Nanobody substitutions against a BON domain-containing protein

Target, a BON domain-containing protein from the Terrabacteria group: MPNPRRLYTIRIAGRLGATALSAFPSMACELRGSETVLTGRLEDRSALFGVLAQIEALDLDLVELRCVGSRARSPESGHDHSPDCG

Starting nanobody, numbered sequentially along the chain: QVQLQESGGGLVQAGGSLRLSCTYSGQTSGIYAVGWFRQAPGKERETVATILLRLGFSQYADAVKGRFTISRDNAKDTVYLEMNSLKPEDTAVYYCASKDSRYLGGDFDNWGQGTQVTVSS

Co-folded model of the target and the binder:
Amino acid sequence: MPNPRRLYTIRIAGRLGATALSAFPSMACELRGSETVLTGRLEDRSALFGVLAQIEALDLDLVELRCVGSRARSPESGHDHSPDCG
Amino acid sequence: QVQLQESGGGLVQAGGSLRLSCTYSGQTSGIYAVGWFRQAPGKERETVATILLRLGFSQYADAVKGRFTISRDNAKDTVYLEMNSLKPEDTAVYYCASKDSRYLGGDFDNWGQGTQVTVSS
């Protein structure tokens, strides 16, 4: 089986405008109060790194990164060579 | 105007360990990522590991996962590569490089001069 895609939600402080949101074309955006929530399925850790690199390059304030996996395990788990969703 | 300097390379027996350091200086306020790269003679330079300086998130090449650890110490403007369980195929010149948010294109913009790592069998 290929690597399972995992669903990620990323909370960013502040309400991102259209210009900033254009840096995340693979993510769905929802404005929630004073925060922006990006949601999307990412192929692997390399894809996640790319999204986080954009957050860092734009100096955005990451509030929370949560992995909502499709596997039976719910909580975050193991860190050996793969991101775990829970 | 960013300078990167590697140190910590040397000769080590297979199975041994080394820790490389990359210290960056100059106009560093835009630097958001640092990576370690390596190039063996006759081969193309390849990515070894990268880290985001503020978030601390890291990524590794498959060949080094579980053996190498990249880390940062933002107070010292330094990124480390801790290399364990070294193999002869890890022999290469190791370079650190940085990404700067002031440059479009997303490439690593500044490179160190490199430090030699030689792993004997």

Every structure here, and every judgement of how well a design binds, is a computed prediction that no experiment has tested.

Step 1. The first substitution was L55->F, in CDR2 of the nanobody. L55 nestled against L52, E56 and L62 of the target, and its backbone hydrogen-bonded to the target's E56. The variant was a poorer predicted binder than the starting design, which remained the baseline. F55 kept all of those contacts and added the target's I55, but the neighboring backbone hydrogen bond from the binder's L53 to E56 disappeared. The larger ring probably fitted less easily into a space that leucine already filled.

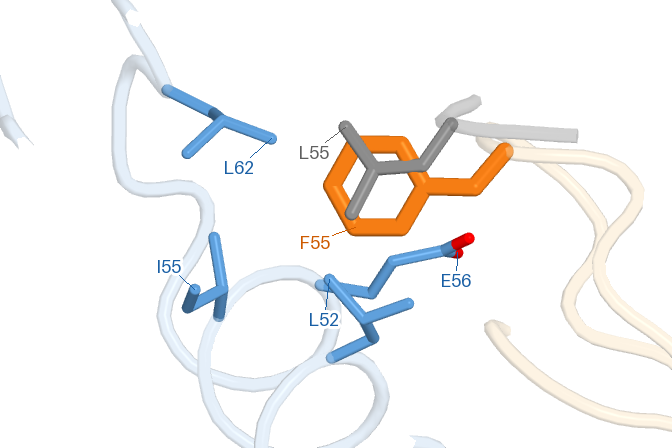
The L55->F substitution, with the old side chain in gray, the new one in orange and the target's L52, I55, E56 and L62 in blue. The close-ups each come from a single predicted structure, whose polar contacts are dashed; the discussion ignores those that don't recur across predictions.

Step 2. Three substitutions were made together: Y32->W in CDR1, and L52->G plus F57->Y in CDR2. In the baseline, Y32 lay against the target's E56 and A57, L52 against its F49, L52 and A53, and F57 against its R45, L48, F49 and L52. The triple variant was predicted to bind much more weakly, and the baseline stood. The model gave no reliable placement for the new side chains. Glycine has no side chain to cover the target's nonpolar helix, which may have contributed, but the three effects cannot be separated.

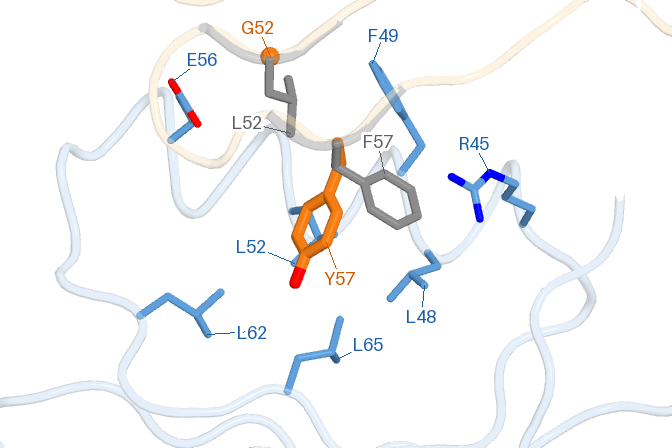
F57->Y and L52->G laid onto the baseline's pose, near the target's R45, L48, F49, L52, E56, L62 and L65.

Step 3. S101->D changed a small CDR3 residue that sat against the target's A57. The variant scored far below the baseline, which was kept. No trustworthy position emerged for D101. A likely reason is charge: aspartate would place a negative group beside nonpolar A57 and close to the target's acidic E56.

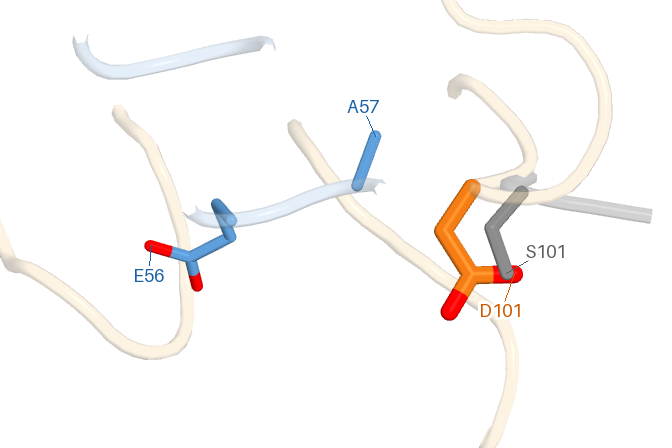
S101->D laid onto the baseline's pose, beside the target's E56 and A57.

Step 4. Y32->F, in CDR1, removed only the hydroxyl group from a tyrosine that touched the target's E56 and A57. Even so, this was a much poorer predicted binder, and the baseline did not change. The nanobody settled in a different pose, with F32 against the target's F49, L52, A53 and E56. The loss of the polar hydroxyl may have made the original placement less favorable, although no hydrogen bond from it had been recorded.

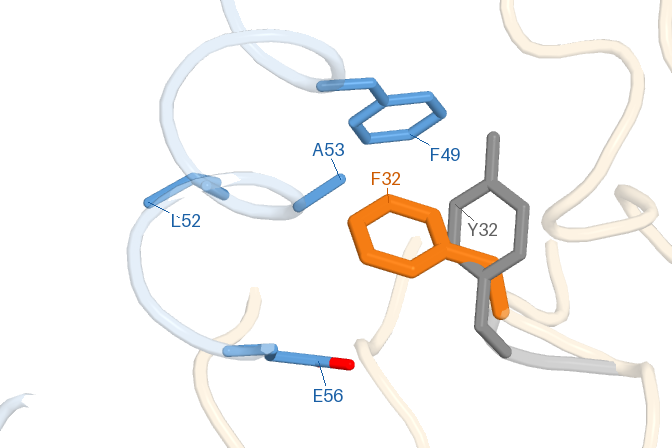
Y32->F, with the old binder laid onto the new pose, and the target's F49, L52, A53 and E56.

Step 5. L55->N returned to the CDR2 leucine that met the target's L52, E56 and L62 and whose backbone hydrogen-bonded to E56. With asparagine there, predicted binding weakened greatly, so the baseline was retained. The model could not place N55 with confidence. Asparagine is close to leucine in size but polar, and so probably a poor partner for the target's L52 and L62.

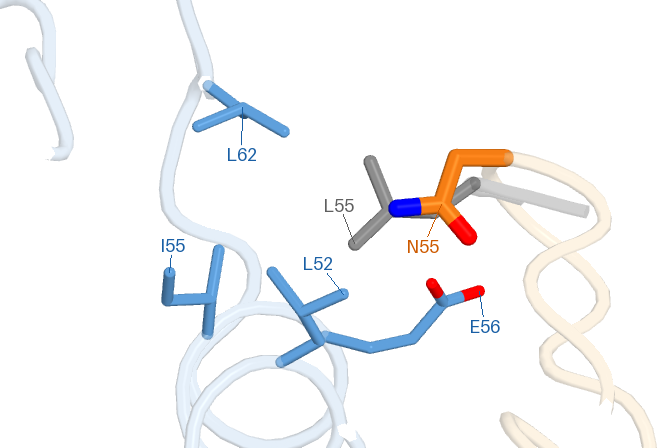
L55->N laid onto the baseline's pose, with the target's L52, I55, E56 and L62.

Step 6. Y32->N replaced the same CDR1 tyrosine, in contact with the target's E56 and A57, with a small polar residue. The variant scored far below the baseline, which carried on unchanged. The side chain of N32 hydrogen-bonded to the backbone of the target's A53, and the binder's L104 moved against the target's Q54. In exchange, the backbone hydrogen bond from L53 to E56 and the contact between Q59 and F49 were lost. One new polar contact probably did not make up for the missing aromatic ring.

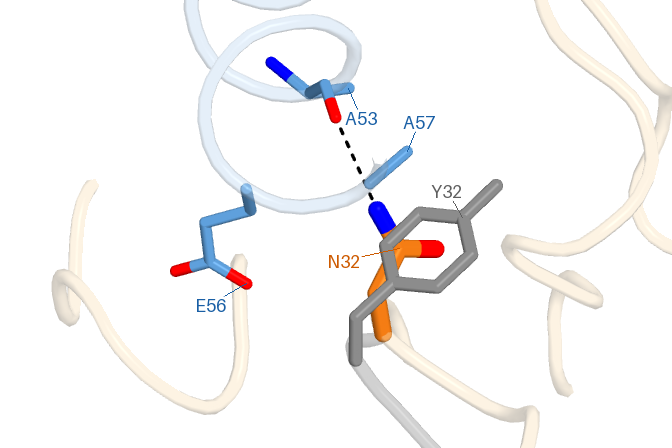
Y32->N beside the target's A53, E56 and A57.

Step 7. L52->I tested a subtle change in CDR2, where L52 was buried against the target's F49, L52 and A53. The prediction was much weaker binding, and the baseline was kept. The placement of I52 was too uncertain to interpret. Isoleucine matches leucine in size and polarity, so the difference in branching is the likelier cause, which would imply a close fit at this spot.

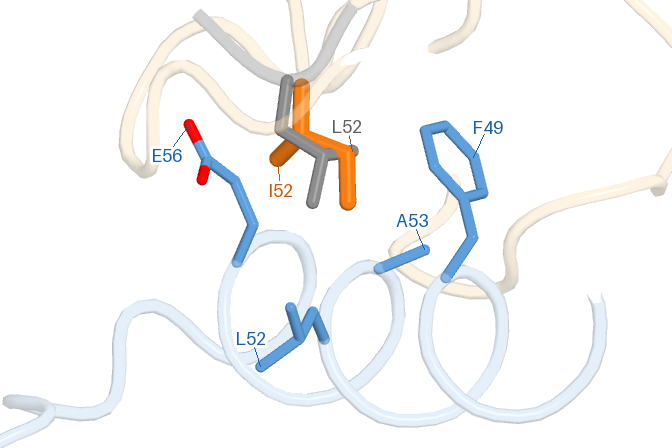
L52->I laid onto the baseline's pose, with the target's F49, L52, A53 and E56.

Step 8. K99->A removed a long, positively charged side chain from CDR3. K99 had no steady contact with the target. The variant was nonetheless a poorer predicted binder, and the baseline stayed in place. A99 had no steady contact either, so the contacts do not explain the drop.

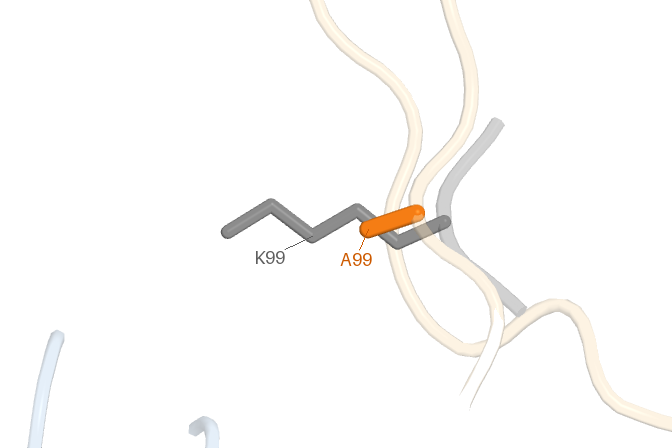
K99->A in CDR3, where no target residue is close enough to be drawn.

Step 9. K99->A + L104->G + D109->E altered three CDR3 residues, none of which steadily touched the target. Together they scored below the baseline, which was left as it was. The new residues made no steady contacts themselves. Elsewhere, the binder's L52 gained contact with the target's E56, while the backbone hydrogen bond from L53 to E56 was lost. That loss may have played a part, but the contacts do not show which substitution mattered.

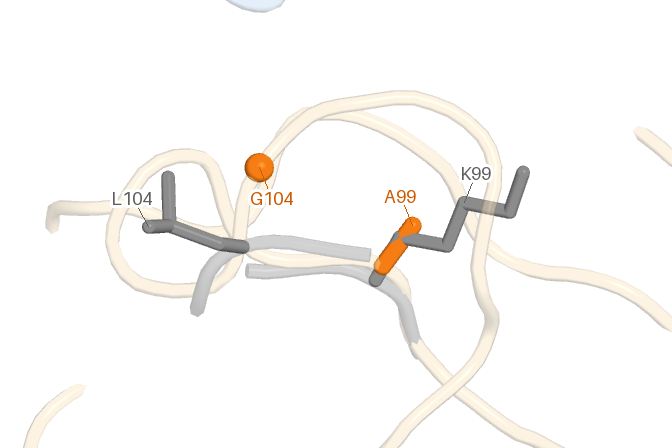
L104->G and K99->A in CDR3, where no target residue is close enough to be drawn.

Step 10. S58->T + S101->A + Y103->F made three conservative changes. The backbone of S58, in CDR2, hydrogen-bonded to the target's R45; S101 touched A57; and Y103, in CDR3, had no steady contact. The variant came out level with the baseline, which was not replaced. T58 kept its backbone hydrogen bond, A101 still met A57, and F103 remained without a steady contact, while L52 gained contact with E56. Small changes in size and polarity probably mattered little where the same contacts could still form.

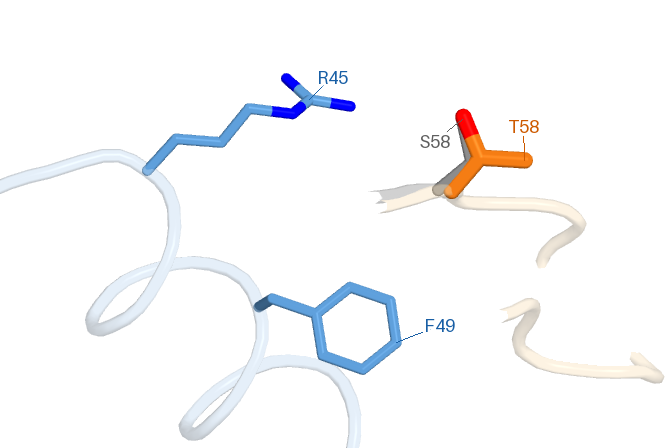
S58->T beside the target's R45 and F49.

Step 11. T50->R put a long, positively charged side chain in CDR2 in place of a small threonine that lay against the target's F49. The variant was predicted to bind more tightly, and R50 was carried forward in a new baseline. R50 stayed against F49 and hydrogen-bonded to the target's S46. The binder's Y32 now also reached A53, L52 reached E56, and Q59 reached R45, though the backbone hydrogen bond from L53 to E56 and the salt bridge between R54 and D59 were lost. The longer polar side chain's reach to S46 is a plausible source of the gain.

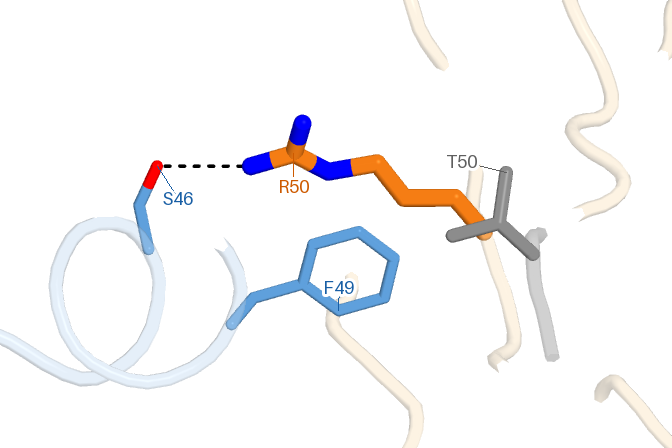
T50->R beside the target's S46 and F49.

Step 12. L53->A shortened a CDR2 side chain that, in the new baseline, only grazed the target's E56. The variant scored below the baseline, so L53 was kept. The backbone of A53 hydrogen-bonded to E56, and the salt bridge between R54 and D59 returned, while L52 lost its contact with E56. On balance these contacts look no poorer, so they do not account for the result.

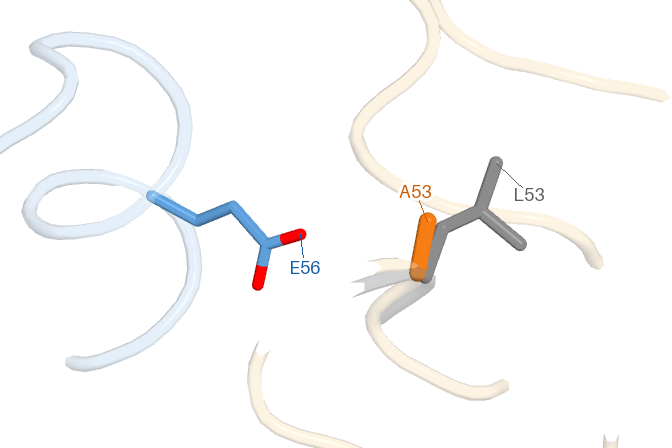
L53->A beside the target's E56.

Step 13. R50->T + S58->T + S101->V restored the original threonine at position 50 and changed two other residues. R50 had hydrogen-bonded to S46 and lain against F49, the backbone of S58 had bonded to R45, and S101 had touched A57. The combination was a poorer predicted binder, and the baseline kept R50. T50 held on to F49 but not S46, while T58 and V101 preserved the earlier contacts at their positions. R54 gained a salt bridge with D59 and a hydrogen bond to the backbone of the target's I55, and Y32 lost A53. Losing the bond to S46 may have contributed, though the substitutions were not tested separately.

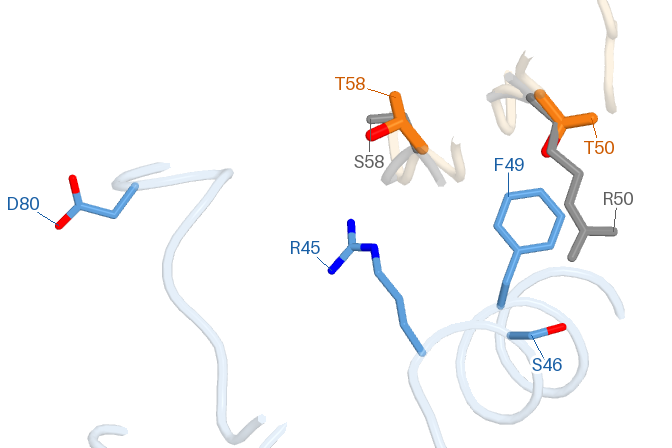
S58->T and R50->T, with the target's R45, S46, F49 and D80.

Step 14. Y32->L replaced the CDR1 tyrosine, now against the target's A53, E56 and A57, with a nonpolar side chain that has no ring. Predicted binding was far weaker, and Y32 stayed in the baseline. L32 touched the same three target residues, so the list of contacts alone does not explain the fall. The loss of tyrosine's aromatic ring and hydroxyl is the likeliest reason.

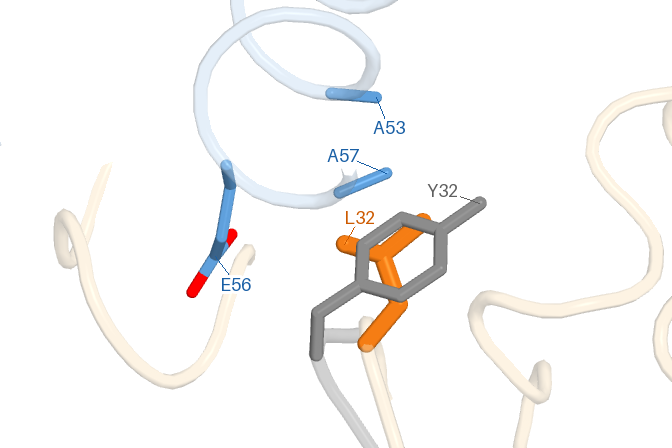
Y32->L beside the target's A53, E56 and A57.

Step 15. I51->R + R54->S + S101->G combined two CDR2 substitutions with one in CDR3. I51 had only a marginal contact with F49, and S101 met A57. R54 did more: its backbone hydrogen-bonded to E56, and its side chain lay against E56 and hydrogen-bonded to the backbone of the target's L60. The variant scored far below the baseline, which was retained. None of the three new residues could be placed reliably. Serine is too short to replace arginine's long reach, a possible factor, but the blame cannot be assigned.

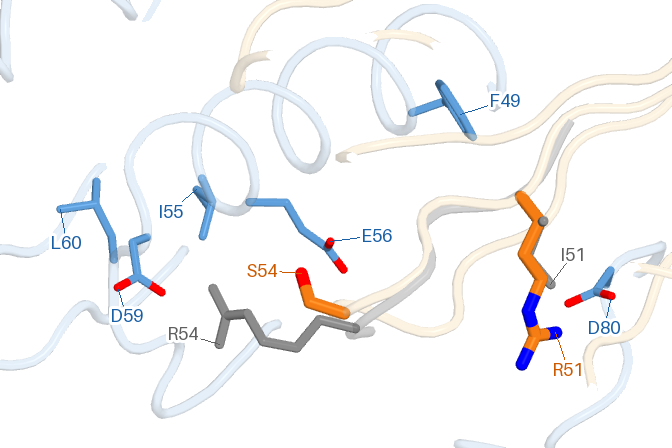
R54->S and I51->R laid onto the baseline's pose, with the target's F49, I55, E56, D59, L60 and D80.

Step 16. R50->K kept the positive charge at the CDR2 position where arginine hydrogen-bonded to S46 and rested on F49. It was a much poorer predicted binder, and R50 remained. The model offered no dependable position for K50. Positive charge alone was evidently not enough in the prediction; lysine's smaller polar group may be a weaker substitute for arginine's.

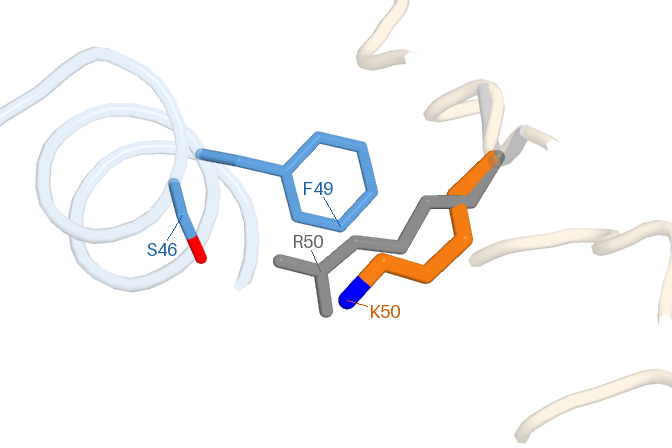
R50->K laid onto the baseline's pose, beside the target's S46 and F49.

Step 17. L55->N was tried again, this time alongside R50. L55 still met the target's L52, E56 and L62, and its backbone still hydrogen-bonded to E56. The prediction again fell steeply, and L55 was kept. N55 had no reliable placement here either. As before, a polar side chain probably suits these nonpolar neighbors poorly.

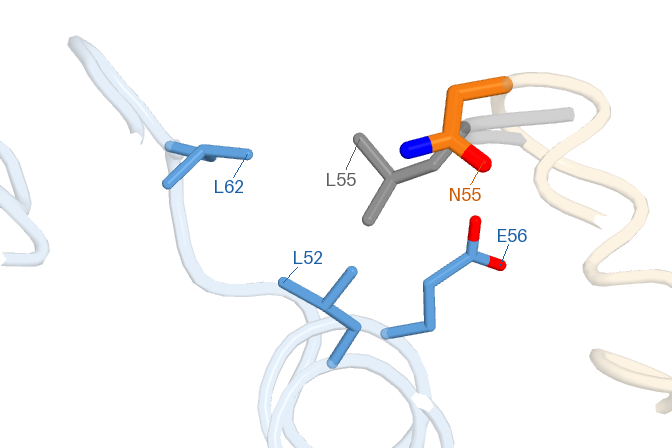
L55->N laid onto the baseline's pose, with the target's L52, E56 and L62.

Step 18. R54->L + G56->Y + L104->G changed two CDR2 residues and one in CDR3. R54 contacted E56 and used its side chain to hydrogen-bond to the backbone of L60, while G56 and L104 had no steady contacts. Predicted binding was much weaker, and the baseline was unchanged. The new side chains could not be positioned with confidence. Leucine cannot form arginine's hydrogen bonds, and tyrosine is far bulkier than glycine; either could have contributed.

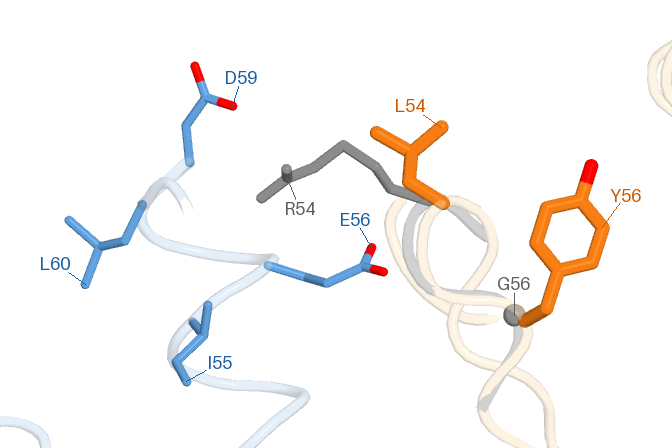
R54->L and G56->Y laid onto the baseline's pose, with the target's I55, E56, D59 and L60.

Step 19. R50->E + L53->K + L104->S reversed the charge at position 50, introduced a positive charge at 53 and made 104 polar. R50 had hydrogen-bonded to S46 and touched F49, L53 had only skimmed E56, and L104 had no steady contact. The variant was a better predicted binder, and all three substitutions were carried forward. E50 stayed against F49 but lost the bond to S46; K53 still made only slight contact with E56, and S104 made none that was steady. R54 regained its salt bridge with D59, L55 exchanged the target's L52 for I55, and F57 exchanged R45 for L62, while Y32 lost A53. The regained salt bridge may have helped, but the three contributions cannot be separated.

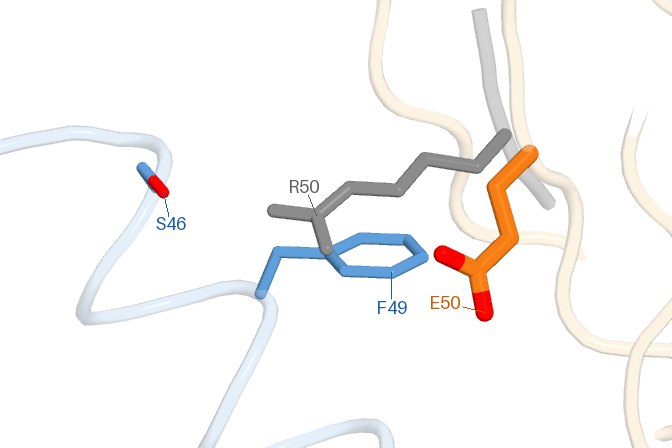
R50->E beside the target's S46 and F49.

The best design overall was the one from step 19. It differs from the starting nanobody by T50->E, L53->K and L104->S, and is a better predicted binder, with only moderate confidence in its modelled interface.

Final nanobody: QVQLQESGGGLVQAGGSLRLSCTYSGQTSGIYAVGWFRQAPGKERETVAEILKRLGFSQYADAVKGRFTISRDNAKDTVYLEMNSLKPEDTAVYYCASKDSRYSGGDFDNWGQGTQVTVSS

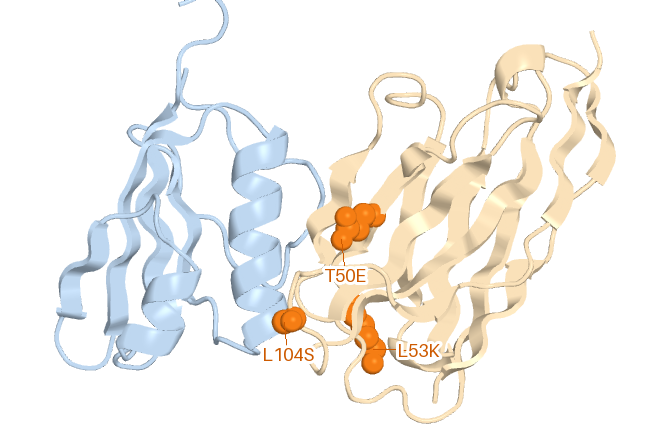
The whole final complex, with the target in pale blue, the nanobody in pale orange and the side chains that differ from the start as orange spheres.

What this target favors in a binder

The predictions favor a mostly nonpolar CDR2 surface against the target's helices, anchored by a few polar contacts. Leucine is the safest choice at 52 and 55: isoleucine at 52 and asparagine at 55 were heavily penalized, and phenylalanine at 55 was also worse. Position 32 calls for tyrosine, since phenylalanine, asparagine and leucine each did much worse alone. F57 covers nonpolar target residues and is worth keeping, although its only replacement was tested alongside others.

Arginine at 54 can pair with the acidic D59 and hydrogen-bond to the backbone of L60. Both variants that lacked it fell far, but each carried other changes. Position 50 is harder to read: arginine improved on threonine, lysine did badly, and glutamate succeeded only alongside K53 and S104. At 53, alanine was worse, while lysine appeared only in that successful combination.

At 101, a small uncharged residue looks safest. Serine served well and alanine was tolerated in a combination, whereas aspartate was strongly disfavored. K99 is best left alone, even though its contacts do not show why. Above all, the predictions advise against polar replacements for the buried leucines and against a negative charge beside A57.